Client: My starting design is a 92-residue minibinder against AcrR, a DNA-binding transcriptional repressor from Actinomycetes.

The binder sequence: SAEFERLDYIGQIRFAIDLYERLFGAGQPDATPASERALAEARRRGERFIEELERAPPEEFERIGQRFQGLVEDLQDALGVSDDEFGRRARQ

The target sequence: MGRWEPGARERLARAALDLYVERGFDETSVGDIAARAGVTERTFFRHFADKREVLFQGSAVLQQRVVDAIAAADHRLTPLQIMITVMRETQDYFPDHDFVAARQAAIDRNTSLRERELLKLATMRAAAADALRARGVDDLSADLAADAGVSLFHQGFQRWVAGAAPDLVSGIDDAASALRGLTA

Co-folded model of the target and the binder:
């Protein structure tokens, strides 16, 4: 059985989340997570740099997908339209509402995890702005469209998690509609 | 989607190879020519798996991942480092 361990990253993420709920993030070690998931610490570190990253798995892949989608976007779209389109496409990244809601609750209860979340969002904003600039969008417009797009995603995500929207796409659309109302 | 899965597999390969090079590479006091050769071979094989993933249909991803796991096991054996020492370095 020394093959690619199917679901090891998912088992680690579930184990970490359960332990963070049960005893707290600060009180949970990498060894605890690995043991709960039925894998070694070596397997843990093959997937994650540290225990914070377990709750942010796939963020680098998501960022790269967003950057690639911006680069490939229809030239007729405005920078903000590109961002909204690209962020709506991230729906498929988030398959399980119950896991995502529990994850967000754990993040909200721990300052280190909240700081990591904010940093991940800031990194996404910078990467999106760079991708827009690479298409020839001016600096101010690229920065504003990236900031707005990531903010619309984050608001949509929070609405979905809270049950105020039935899915991420609906949450993003609600946020975009609200934004348009602010500029009326 | 298949594109997210492809990027995810490629990222896992890069992350794993980078990790082993960081923990056991030339910058470590116990690196040997043999361990450095093992790491260099793992890099070359990993790059070939990435190339294979770039052109593979989605139904082949799991099989390619299984073969990459074999590479990782070969590297582990060649390095001969205990789980305790691995964990110690990784936590640094």

How does the design sit?

Consultant: It uses three helices. On helix 1, binder F4 lies against target V61 and Y93, and binder F15 against target R46, H47 and F48. Helix 3 touches target W4 and R42, while helix 4 meets target E41, R42 and F45. Every structure and binding effect discussed here is computed, not measured.

Client: Call the best design so far the parent. What does the first trial, V72L, do?

Consultant: It ranks better than the start and becomes the parent. On helix 3, valine only grazes target R46, whereas leucine rests against it, although binder Y20 loses its packing there. The longer side chain probably reaches the arginine's nonpolar stem more easily.

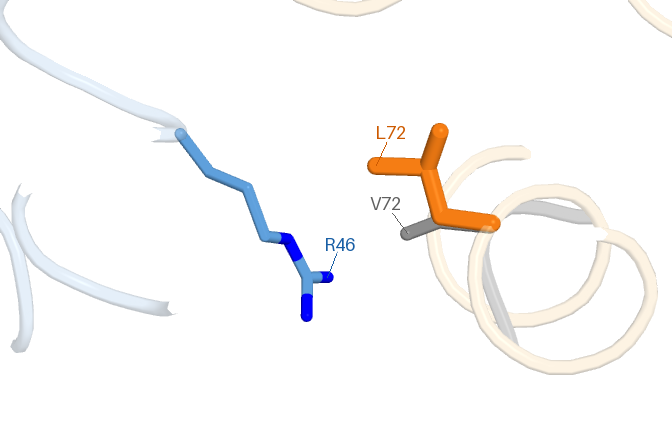
V72L beside target R46, with the old side chain gray, the new one orange and the target residue blue. In every panel, a dashed line is a polar contact in that particular model; some don't hold up in repeat predictions, and the text doesn't count them.

Client: And G87V, on helix 4?

Consultant: The calculation strongly favors it, and it is carried forward. Glycine hardly reaches target E41 and F45, while valine nestles against both and against R42, which suggests that it fills an empty space. Elsewhere, binder E73 gains a salt bridge to target R42, and binder Q76 trades packing on R42 for a hydrogen bond to target R46. Binder F15 and L19 lose some packing.

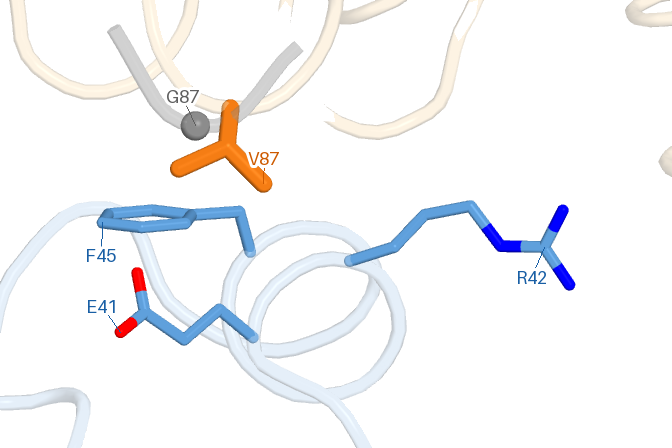
G87V with target E41, R42 and F45.

Client: What about F15R, on helix 1?

Consultant: It ranks far worse, so the parent stays. The ring lies against target R46, H47 and F48. Arginine hydrogen-bonds to the target backbone from F45 through F48, but gives up the packing on R46, and binder Q76 loses its bond to that residue. The new bonds apparently cannot replace the ring, and a positive charge beside target R46 may add a penalty.

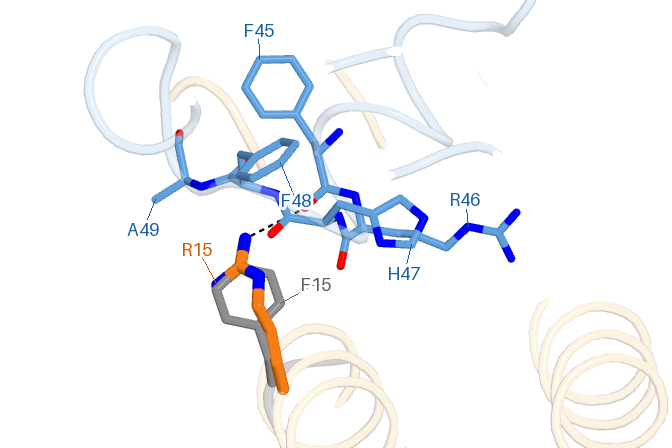
F15R with target F45, R46, H47, F48 and A49.

Client: How does R91M fare?

Consultant: It is a poorer predicted binder and is dropped. On helix 4, arginine forms a salt bridge with target E41 and leans on target F45. Methionine keeps only the F45 contact, so a nonpolar side chain may be a poor neighbor for that glutamate.

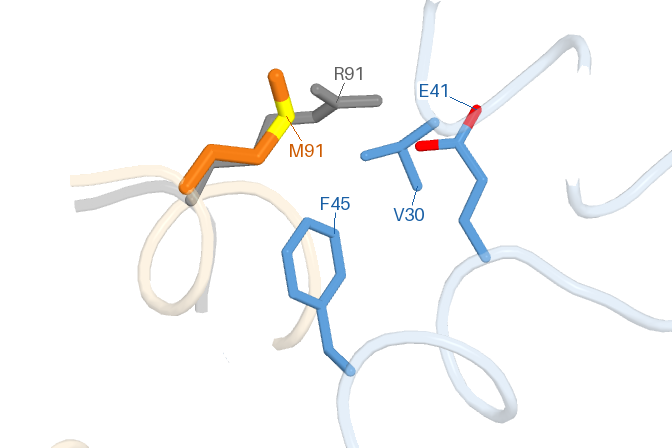
R91M with target V30, E41 and F45.

Client: What happens with A16F, on helix 1?

Consultant: It is strongly disfavored, and alanine stays. Neither side chain does more than brush target R46. With phenylalanine, however, binder Y20 and L72 lose their contacts with R46, and binder E73 loses its salt bridge to target R42. The added bulk seems to disturb its neighbors, despite a new hydrogen bond from binder Q76 to R42.

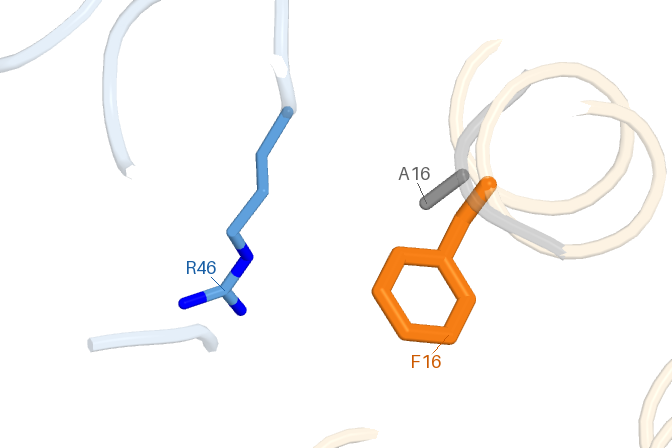
A16F with target R46.

Client: And E73D, on helix 3?

Consultant: This is a better predicted binder and the new parent. Both acids form salt bridges with target R42 and R46, so the contacts do not explain the gain. Possibly the shorter aspartate gives up less freedom of movement when it pairs with them.

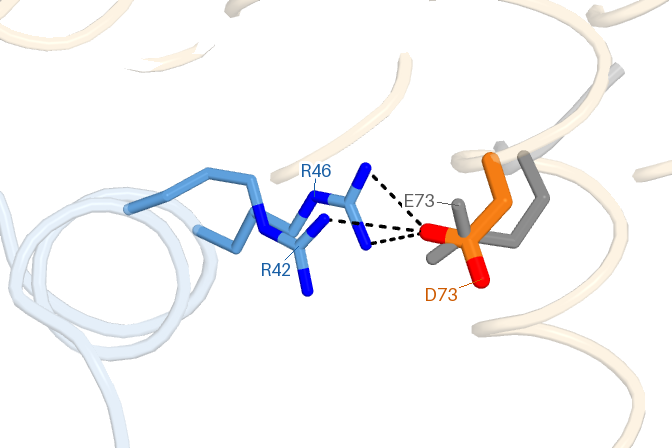
E73D with target R42 and R46.

Client: What does F4L do, near the start of helix 1?

Consultant: It ranks about the same, and the parent keeps F4. Phenylalanine here touches target V61, L62, R65, D92 and Y93, while leucine retains only R65 and Y93. The ring's wider reach appears to add little.

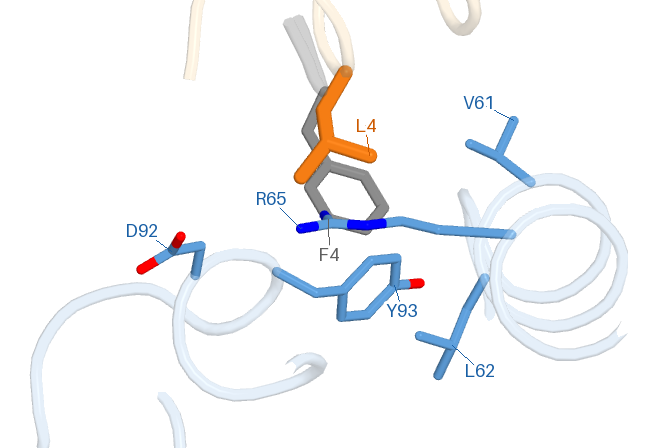
F4L with target V61, L62, R65, D92 and Y93.

Client: How about R91Q?

Consultant: The calculation has no real preference, so arginine remains. Like methionine, glutamine keeps the contact with target F45 and loses the salt bridge to target E41. Losing that bridge therefore cannot by itself explain R91M. Polarity may matter more here than charge.

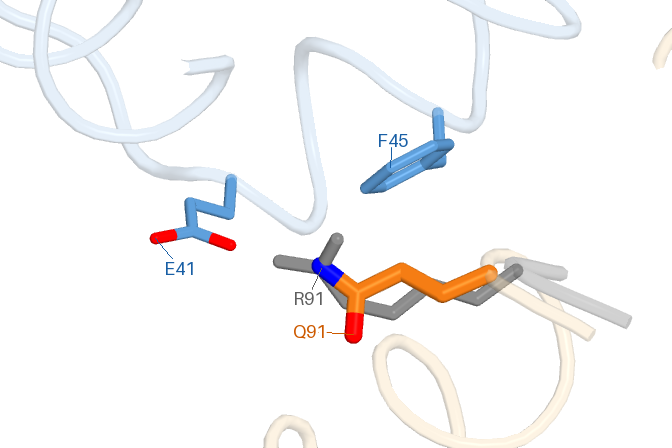
R91Q with target E41 and F45.

Client: And F15Y?

Consultant: It comes out about level with the parent and is not adopted. Tyrosine preserves the ring's packing on target R46, H47 and F48, though not A49, and adds hydrogen bonds to the backbone of target F45, F48 and A49. Taken with F15R, this suggests that aromatic packing matters and extra backbone bonds bring little net benefit.

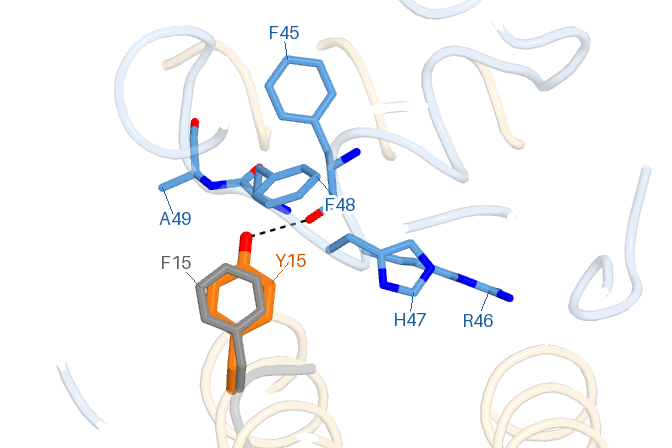
F15Y with target F45, R46, H47, F48 and A49.

Client: What comes of F4K?

Consultant: The ranking is essentially unchanged, and so F4 stays. Of the target patch that phenylalanine covers, lysine touches only Y93. Even a charged side chain seems tolerable here.

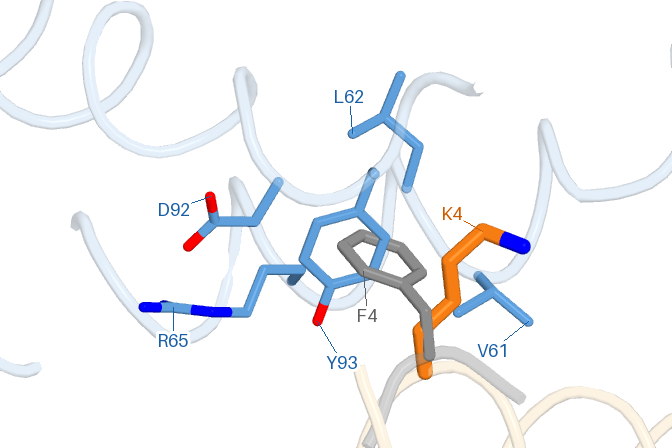
F4K with target V61, L62, R65, D92 and Y93.

Client: And R91K?

Consultant: It is a comparable predicted binder, and the parent stands. Lysine reproduces arginine's salt bridge to target E41 and its contact with target F45, consistent with this position accepting various long polar side chains.

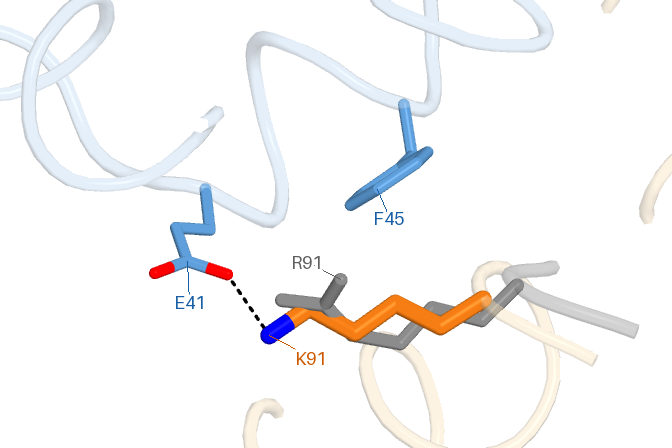
R91K with target E41 and F45.

Client: Where does F4V rank?

Consultant: About even with the parent, which is retained. The small, branched valine reaches only target R65, giving up the ring's other contacts, including Y93. So even target Y93, which leucine and lysine both touch, looks dispensable as a partner for this position.

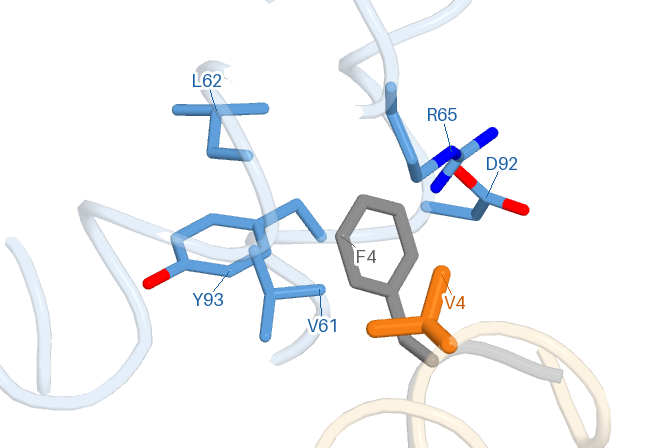
F4V with target V61, L62, R65, D92 and Y93.

Client: What about a trial combining D8M/Q12D/E36R?

Consultant: The combination is favored by the calculation, and all three edits enter the parent. On helix 1, binder D8 scarcely meets the target, whereas methionine settles against target R9, Q57, G58 and V61. Binder Q12 touches target R9 and hydrogen-bonds to target H47; aspartate keeps the R9 packing and exchanges the hydrogen bond for a salt bridge to R9. Position 36, on helix 2, has no lasting target contact either way. Nearby, binder L7 picks up target R65 as binder F4 lets go of it and of target L62. The methionine packing and the charge pair are plausible contributors, but no edit is tested alone.

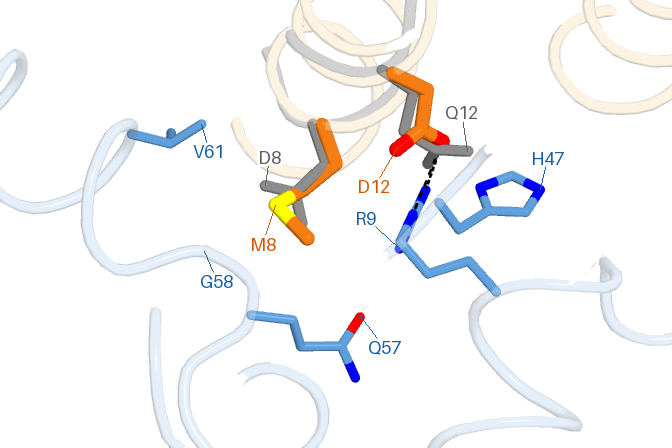
D8M and Q12D with target R9, H47, Q57, G58 and V61.

Client: And E62K/D83P/A90G?

Consultant: That is a far poorer predicted binder and is set aside. On helix 4, binder D83 packs and pairs with target R42, while proline touches target M1 instead. Glycine at 90 loses alanine's contact with target F45. Position 62, on helix 3, only skims the target before and after. The whole binder shifts, rearranging the contacts of helix 1 too. Proline and glycine can both destabilize a helix, which may compound the lost contacts, but the blame cannot be assigned to one edit.

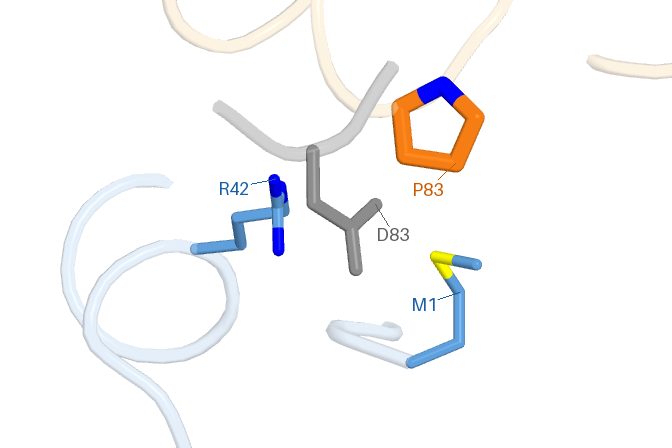
D83P with target M1 and R42.

Client: How does F4I compare?

Consultant: It makes no appreciable difference to the ranking and is not kept. In this parent, phenylalanine touches target V61 and Y93, while isoleucine touches target D92 and Y93. Again the position seems permissive.

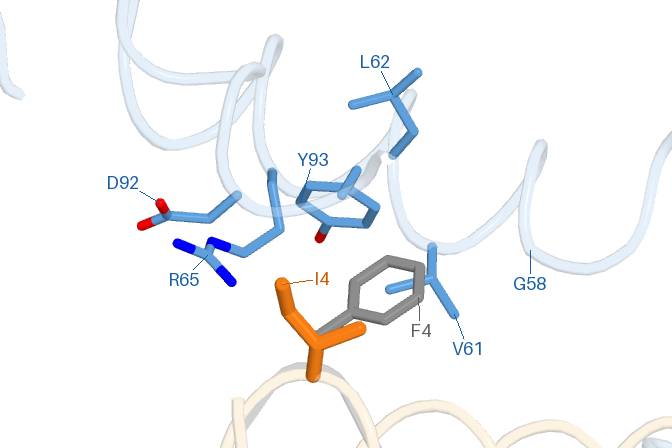
F4I with target G58, V61, L62, R65, D92 and Y93.

Client: What about D12Y/Y20D/R91K?

Consultant: It ranks worse, leaving the parent in place. Tyrosine at 12 abandons target R9, salt bridge included, for target H47. Aspartate at 20, on helix 1, loses tyrosine's hydrogen bond to target R46. Binder Q69 and Q76 lose theirs to R46 as well, with Q76 bonding to target R42 instead. Lysine at 91 keeps arginine's contacts. Since R91K alone is neutral in an earlier parent, the cost probably lies with one or both of the other edits.

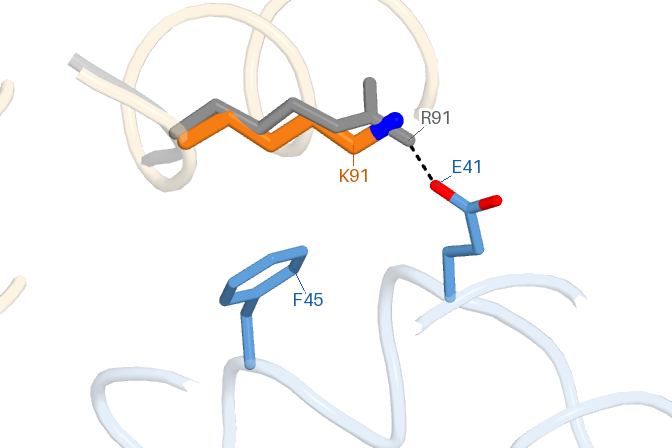
R91K with target E41 and F45.

Client: And M8W/D12G/F15R?

Consultant: The calculation disfavors it, so it is not taken up. Tryptophan covers much of methionine's patch, reaches target Y93 and makes a backbone hydrogen bond with target R9. Glycine at 12 forfeits the salt bridge to R9. Arginine at 15 replaces the ring's packing with hydrogen bonds to the backbone of target R46 and H47, and binder L7 loses target R65. F15R is a likely contributor given its result alone, though this trial cannot separate the edits.

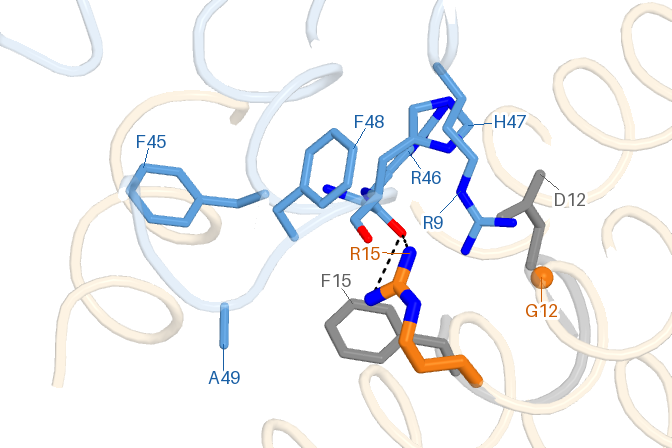
F15R and D12G with target R9, F45, R46, H47, F48 and A49.

Client: Which design is best overall?

Consultant: The one carrying D8M/Q12D/E36R/V72L/E73D/G87V. It ranks far better than the start, and its interface is predicted with confidence.

Its sequence: SAEFERLMYIGDIRFAIDLYERLFGAGQPDATPASRRALAEARRRGERFIEELERAPPEEFERIGQRFQGLLDDLQDALGVSDDEFVRRARQ

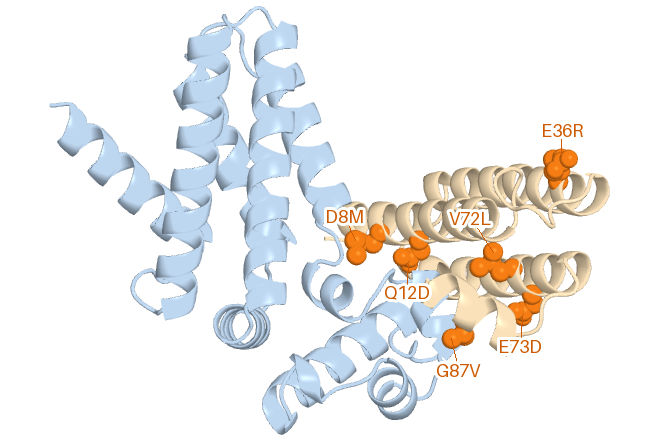
The final complex, with the target pale blue, the binder pale orange and the side chains that differ from the start as orange spheres.

Client: So what does this target want from a binder?

Consultant: The predictions favor close nonpolar packing along the target stretch from E41 to A49. On the binder, that means valine at 87, the largest gain from a single edit, leucine at 72, and an aromatic ring, phenylalanine or tyrosine, at 15. They also favor polar partners for the target's arginines. Binder D73 pairs with target R42 and R46 and ranks above glutamate. In the best design, binder D83 also pairs with R42, while binder Y20, Q69 and Q76 hydrogen-bond to R46. Around target R9, methionine at binder position 8 and aspartate at 12 are favored, though only as part of a combined change.

Binder position 4 accepts every replacement tried, and 91 does about equally well with arginine, lysine or glutamine. The predictions argue against arginine at 15, a bulky ring at 16 and methionine at 91, and against combinations that strip target R9, R42 or R46 of their partners.